Designing an antibody Fv against a Chlamydiota type III secretion chaperone

The binder covers a largely acidic surface of this type III secretion system chaperone from Chlamydiota. One side is a long helix near the C-terminus, and the other is a patch of short strands and loops beside it.

Target sequence: MLKRFFEQLSKEMGLAKPLVSNEEGSYSLFLESDLEISLRENAESGITLFTVVAPLPAGKNEEYMLMLMTANLLGRETGGCALGLDKAGKNVTLTTFLSEELNYKQFHEALESFANYTDSWREETTEFIQGATA

Starting Fv: VH: EVQLLQSGAELVRPGALVKLSCKASGFTSGIRRIHWVKQRPEQGLEWFGWINLINGRTIYDPKFQGKASITADTSSNTAYLQLSSLTSEDTAVYYCAGGTRLDRTRLYWGQGTSVTVSS VL: DVLMTQTPLSLPVSLGDQASISCRSSQSLLNSNGYNFLEWYLQKPGQSPKLLIYKASNRASGVPDRFSGSGSGTDFTLKISRVEAEDLGVYYCFQSLHEPHTFGGGTKLEIK

The predicted pose of the binder on its target:
Amino acid sequence: MLKRFFEQLSKEMGLAKPLVSNEEGSYSLFLESDLEISLRENAESGITLFTVVAPLPAGKNEEYMLMLMTANLLGRETGGCALGLDKAGKNVTLTTFLSEELNYKQFHEALESFANYTDSWREETTEFIQGATA
Amino acid sequence: EVQLLQSGAELVRPGALVKLSCKASGFTSGIRRIHWVKQRPEQGLEWFGWINLINGRTIYDPKFQGKASITADTSSNTAYLQLSSLTSEDTAVYYCAGGTRLDRTRLYWGQGTSVTVSS
Amino acid sequence: DVLMTQTPLSLPVSLGDQASISCRSSQSLLNSNGYNFLEWYLQKPGQSPKLLIYKASNRASGVPDRFSGSGSGTDFTLKISRVEAEDLGVYYCFQSLHEPHTFGGGTKLEIK
């Protein structure tokens, strides 16, 4: 399923080479060289989207963490995606899960929305850092 | 496919205020940013800001701060441009423009809104 | 502000000729990842601008392959290999790396 979606996406984006999976079965999509989205077919069903939003801000971590937790409430400020930290606690992440029953149009819309929410939370993090240092 | 539909032409007096709209339709969840661009009669294009429709954050060209205010209604995917203290130099066509992040090759421009400032 | 200087201001051509338009920026448009944030637009009379080229050299969807963009850093060129009547209008370069974003002054492509 994911392979067919990527063949169509590669054509629409004009990629010279089709996207290929890595050794762990994950695909990497680079948008404008500043955003890498990891895509993976789950063993049971569905697709996981994952990306790094930004490094965790150095100052006012408690205030920033409260902002992230509040944003996750009912998915309203995250488009249904989950904000979190990576295992090392060094980076803010965004993750979502897509149903295996998606068609290509729904997949494309979900991927687009995921990228846009990543951009939005990068902007929020930048604004938070600037406000914290003011 | 995304469409940007702009509000109708405005004929206004000097010193007045006008609010223009730009509504995105189609794959509306895909719109990243709406830019505003000015074009005076028989002159070139001049960018003066963008707004992120998801979070409402804006960037302005400093030359237009105080003249222009860009806002959005995220629930309706509509961006607004408010122009204040109008003068004859504000007579122009005002465009909104934007596109999706994945499909940069399909950038969409609104049809433009003509604003005429006449005494 | 980044100044974008286009030359020539007017470019008279015969149909079928090659056309070349230059855009020079006062600051580099190359980001840390090696991409040039330079776009080319065509505006026909009475119409909205239309994207032709993004990231200096990539054609937008539906743009004929007779259009090509080249250059890096501060010097960029748009070429039209065989000018057709539909190509007439005003061409603008646009930089989107530095804020405020800025347009070039325009180049009018017209028939001799």

All structures and binding outcomes here come from computation, and none has been measured. Binder residues are marked HC (heavy chain) or LC (light chain), and unmarked residues belong to the target. Numbering runs sequentially along each chain and follows no antibody scheme. Each trial makes substitutions in the template, meaning the best design so far.

Q: In CDR-H2, HC N55 hydrogen-bonds to E123 and the backbone of S120. In CDR-L1, LC Y35 only grazes S33. Does HC N55H with LC Y35H improve or worsen predicted binding?

A: It worsens it greatly, and the template stays. The variant has no reliable modelled placement, so its contacts are unknown. A histidine ring may be unable to reproduce asparagine's hydrogen bonds, but either substitution could be responsible.

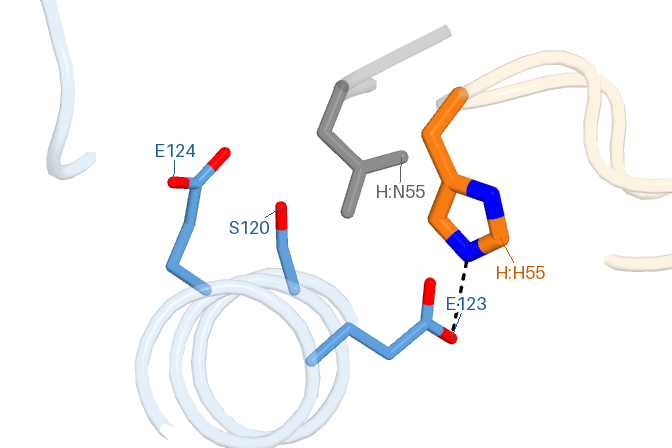
HC N55H is shown near target S120, E123 and E124, with the old side chain in gray, the new one in orange and target residues in blue. Each close-up shows one of several predicted models, with close polar atoms joined by dashes; the text counts only contacts that most of the models share.

Q: HC I54, in CDR-H2, rests against N116, Y117 and S120 on the long helix. What happens to predicted binding if we go with HC I54L?

A: It gets weaker, so isoleucine stays. Leucine packs only against Y117. HC R32 picks up contact with N116, but hydrogen bonds are lost from HC S29 to N116 and from HC N52 and HC N55 to S120. Leucine is the same size as isoleucine, so shape is the likely problem: moving the branch seems to unsettle the loop's fit.

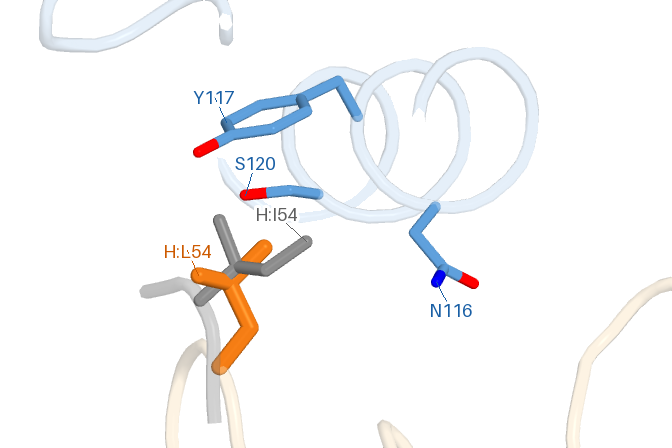
HC I54L is shown with target N116, Y117 and S120.

Q: HC R101, in CDR-H3, forms salt bridges with E32, D34 and D119, packs against L35, A115 and D119, and makes a backbone hydrogen bond to E112. It also lies near the positively charged R122. Should HC R101M be considered a gain-of-binding variant?

A: No, predicted binding is about neutral, and the template is unchanged. Methionine keeps the backbone bond and packs against A115, N116 and D119. HC R33 gains a salt bridge to D119, while HC R104 loses its bridge to E32 and HC F27 leaves E109. The arginine's charge appears dispensable, perhaps because repulsion from R122 offsets its attractions and another arginine can take over at D119.

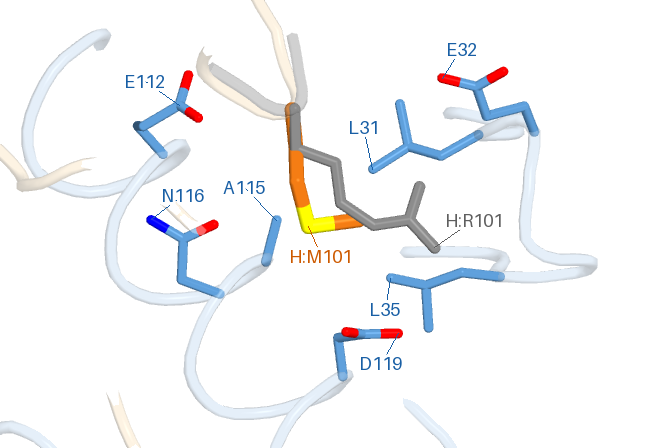
HC R101M is shown with target L31, E32, L35, E112, A115, N116 and D119.

Q: Back in CDR-H2, HC I54 spans N116, Y117 and S120. Would HC I54V help or hurt the predicted interaction?

A: It hurts badly and is dropped. No dependable bound structure emerges. Valine keeps isoleucine's branching but is one carbon shorter, so it may not reach far enough to cover this patch of helix.

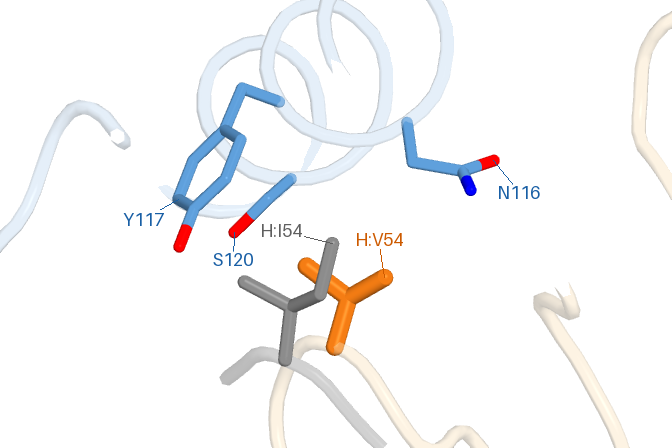
HC I54V is shown with target N116, Y117 and S120.

Q: HC L102, in CDR-H3, sits among L31, H108, L111 and E112, with a backbone hydrogen bond to E112. LC N33, in CDR-L1, hydrogen-bonds to the backbone of S33. Before I put HC L102W with LC N33H on the order sheet, is the pair expected to hurt binding?

A: Yes, predicted binding suffers severely, and neither is kept. The complex is too uncertain to read contacts from. Tryptophan may overfill the leucine's pocket, or histidine may disrupt the light-chain hydrogen bond; this trial cannot separate the two.

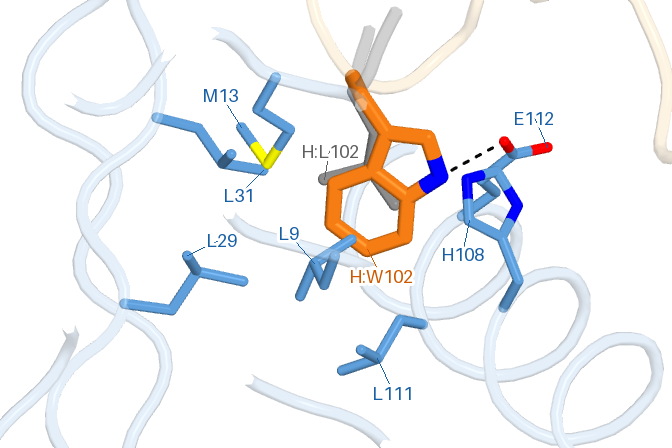
HC L102W is shown with target L9, M13, L29, L31, H108, L111 and E112.

Q: HC N55 bonds to S120 and E123, and LC N33 to the backbone of S33. I need a binder at least as good as the template. Is HC N55R with LC N33I predicted to clear that bar?

A: No, it falls short and is set aside, again without a trustworthy placement. Arginine looks like a match for the nearby glutamates, but it is much longer than asparagine, and an isoleucine side chain cannot hydrogen-bond. Both asparagines may supply useful short-range bonds, though neither has been changed alone.

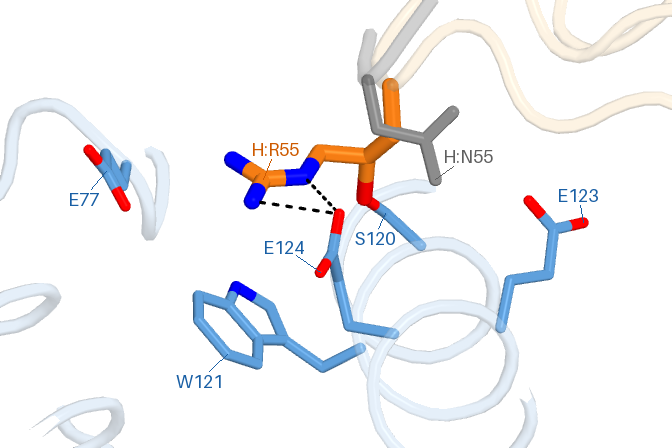
HC N55R is shown with target E77, S120, W121, E123 and E124.

Q: HC L102 fills the space bounded by L31, H108, L111 and E112. Does HC L102T alone improve or worsen predicted binding?

A: It worsens it sharply, and leucine remains. There is no credible bound arrangement to inspect, but this time a single substitution is responsible. Threonine is smaller and more polar, and probably leaves a partly hydrophobic pocket underfilled.

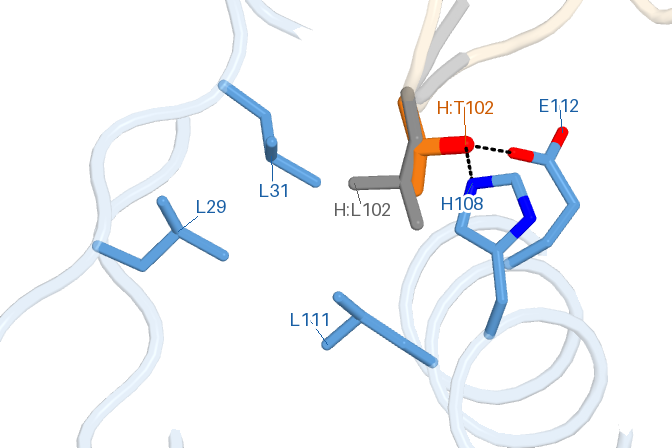
HC L102T is shown with target L29, L31, H108, L111 and E112.

Q: HC R32, in CDR-H1, forms salt bridges with E32 and D119. What happens to predicted binding with HC R32I?

A: It is roughly unchanged, and the template stays. Isoleucine packs against N116, HC R104 gains a bridge to D119, and LC Y35 meets L15. In exchange, HC R33 loses its bridge to E123, and the hydrogen bonds from HC G30 to N116 and HC N52 to S120 disappear. New packing and a substitute partner for D119 seem to make up for the losses.

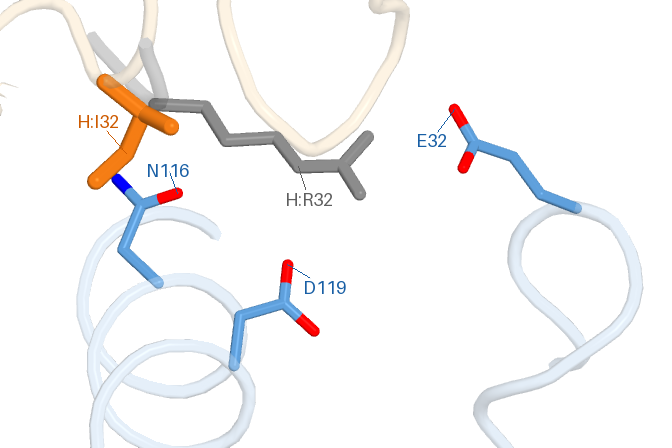
HC R32I is shown with target E32, N116 and D119.

Q: The template still has HC R32 paired with E32 and D119. Should HC R32Y be considered a gain-of-binding variant?

A: Yes, it is predicted to gain binding and becomes the template. Tyrosine both packs against D119 and hydrogen-bonds to it. HC R57 adds packing on E123 and HC R101 on N116, although HC G30 loses its hydrogen bond to N116, and HC N52 and HC N55 lose theirs to S120. The advantage probably comes from combining a broad packing surface with a polar tip, which isoleucine lacks.

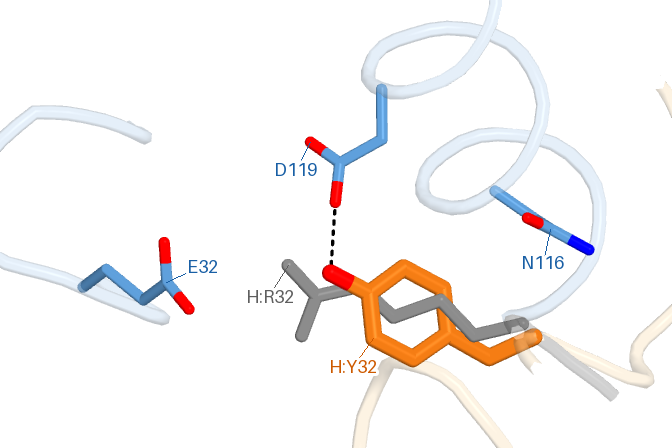
HC R32Y is shown with target E32, N116 and D119.

Q: In this template, HC S29 in CDR-H1 lightly brushes S113 and N116, and HC D103 in CDR-H3 just reaches E112. Would HC S29T with HC D103T help or hurt the predicted interaction?

A: It hurts, so the pair is discarded. HC T29 packs against E109, and HC T103 makes only faint contact with M13. These contacts do not explain the decline, and it cannot be assigned to either substitution.

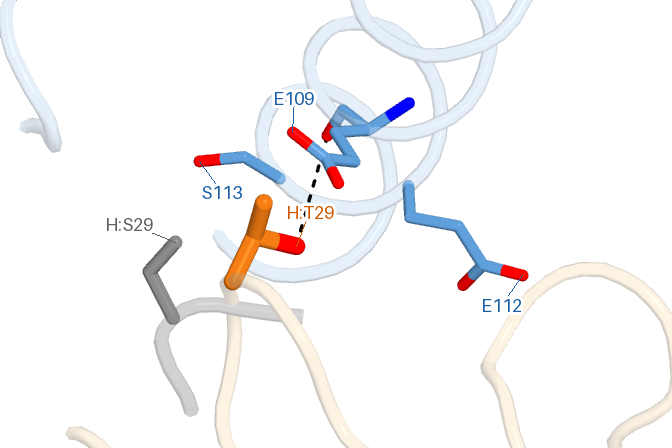
HC S29T is shown with target E109, E112 and S113.

Q: LC S32, in CDR-L1, has no consistent contact with the target. Before I order LC S32F, is it expected to hurt binding?

A: Yes, predicted binding suffers, and serine stays. Phenylalanine packs against S33 and HC R104 against E32, but HC N52 loses its hydrogen bond to E123. A small polar residue offers a large ring little to grip, and the bulk may shift the binder enough to disturb the helix contacts.

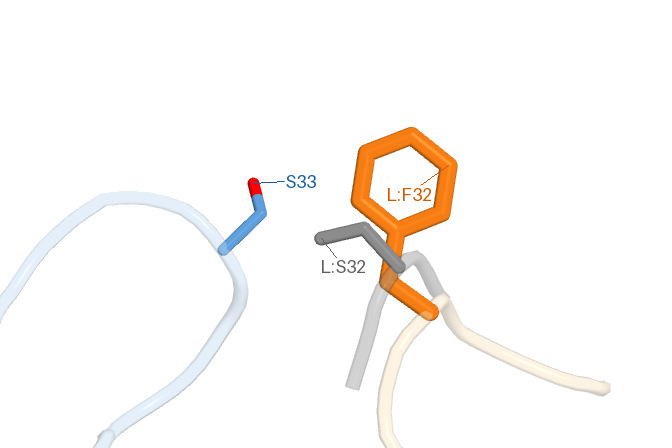
LC S32F is shown with target S33.

Q: HC I54 still lies against N116, Y117 and S120. Is HC I54W predicted to be at least as good as the template?

A: Yes, it roughly matches it, though without a gain it is not adopted. Tryptophan packs against S113, N116 and Y117 and hydrogen-bonds to N116. HC Y32 loses its packing on D119, and HC N52 its bond to E123. The site apparently has room for bulk, and coverage may be what counts: isoleucine and tryptophan both reach N116 and Y117, whereas leucine misses N116 and valine may be too short.

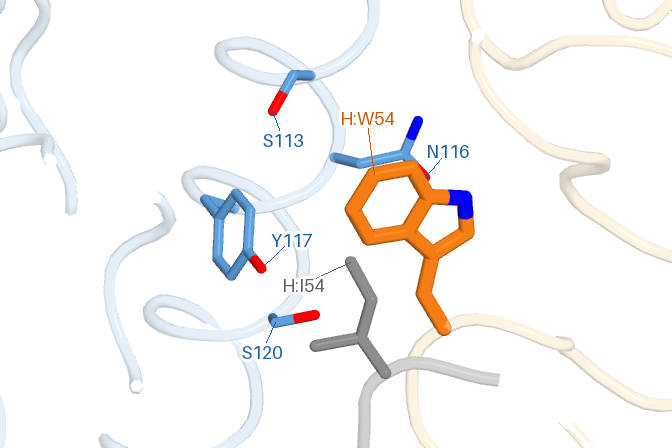
HC I54W is shown with target S113, N116, Y117 and S120.

Q: HC R101 now forms salt bridges with E32 and D119, packs against A115, N116 and D119, and bonds to E112 through its backbone. Does HC R101A improve or worsen predicted binding?

A: It improves it, and this variant becomes the template. Alanine packs against A115 and D119 and makes a backbone hydrogen bond to N116. HC Y32 gains packing on N116, HC W50 meets E123, and HC N52 recovers its bond to S120, while HC L102 loses its backbone bond to E112. Since long, uncharged methionine was neutral in the earlier template, small size is the likelier benefit, letting the loops settle against the helix.

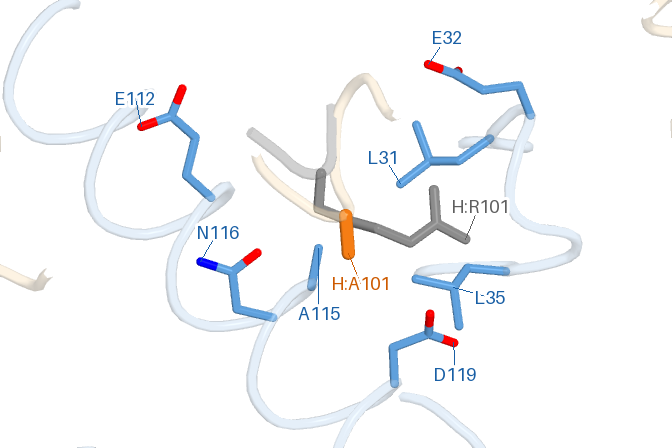
HC R101A is shown with target L31, E32, L35, E112, A115, N116 and D119.

Q: In CDR-H3, HC T100 now only skims E112 and N116, and HC D103 sits near E32, which shares its negative charge. What happens to predicted binding if we go with HC T100S and HC D103T?

A: It improves, and both are carried forward. HC S100 packs against E112 and hydrogen-bonds to it, while HC T103 lightly touches M13 and E32. HC T105 now packs against E32 and bonds to it through both backbone and side chain. Relief of charge repulsion and a closer fit for serine are both plausible reasons. Neither substitution is tested alone, and HC D103T also appeared in a losing pair, so the credit stays with the combination.

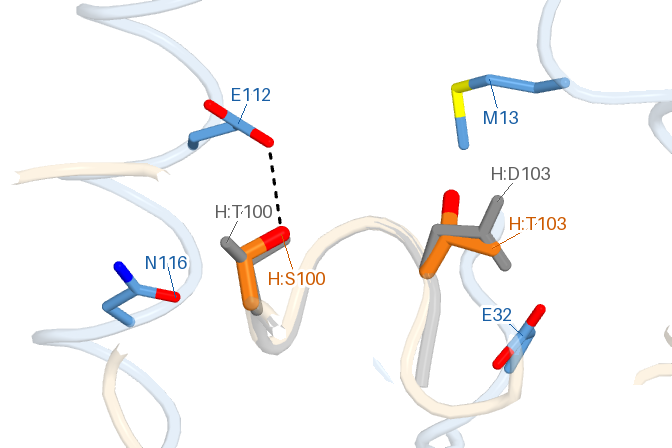
HC T100S and HC D103T are shown with target M13, E32, E112 and N116.

The best design overall carries HC R32Y, HC T100S, HC R101A and HC D103T. It is predicted to bind far better than the starting Fv, with a confidently modelled interface.

Final Fv: VH: EVQLLQSGAELVRPGALVKLSCKASGFTSGIYRIHWVKQRPEQGLEWFGWINLINGRTIYDPKFQGKASITADTSSNTAYLQLSSLTSEDTAVYYCAGGSALTRTRLYWGQGTSVTVSS VL: DVLMTQTPLSLPVSLGDQASISCRSSQSLLNSNGYNFLEWYLQKPGQSPKLLIYKASNRASGVPDRFSGSGSGTDFTLKISRVEAEDLGVYYCFQSLHEPHTFGGGTKLEIK

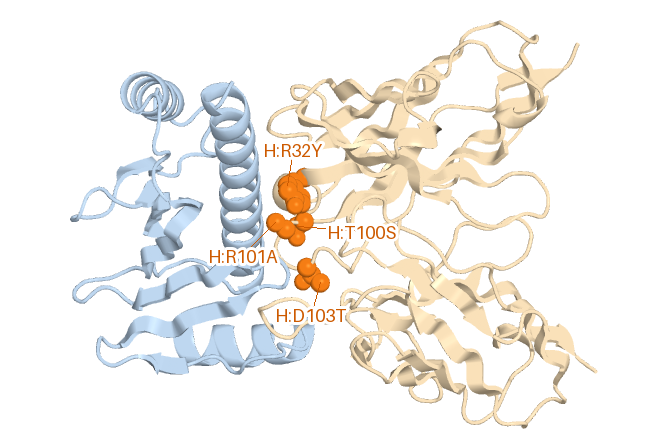
The whole final complex is shown with the target in pale blue, the binder in pale orange and the side chains that differ from the start as orange spheres.

For this target, the predictions favor close packing and well-placed hydrogen bonds along the helix from H108 to E127. They favor leucine at HC 102 in the pocket by L31 and L111, and isoleucine at HC 54 across N116 and Y117, with tryptophan tolerated there. Near A115 and D119, they prefer tyrosine at HC 32 and a small residue at HC 101. Serine at HC 100, bonding to E112, and uncharged threonine at HC 103, near E32, are favored as a pair.

The final model also keeps HC N52 and HC N55 bonded to S120 and E123. HC R33, HC R57 and HC R104 pair with the helix's acidic residues, and CDR-L1 lies along the strands and loops around E32, though most of these positions are never varied alone.

The predictions argue against leucine or valine at HC 54, threonine at HC 102 and phenylalanine at LC 32, and they counsel caution in replacing HC N55 or LC N33. An acidic surface does not reward every arginine: at HC 32 and HC 101, a well-fitting neutral side chain is predicted to bind better.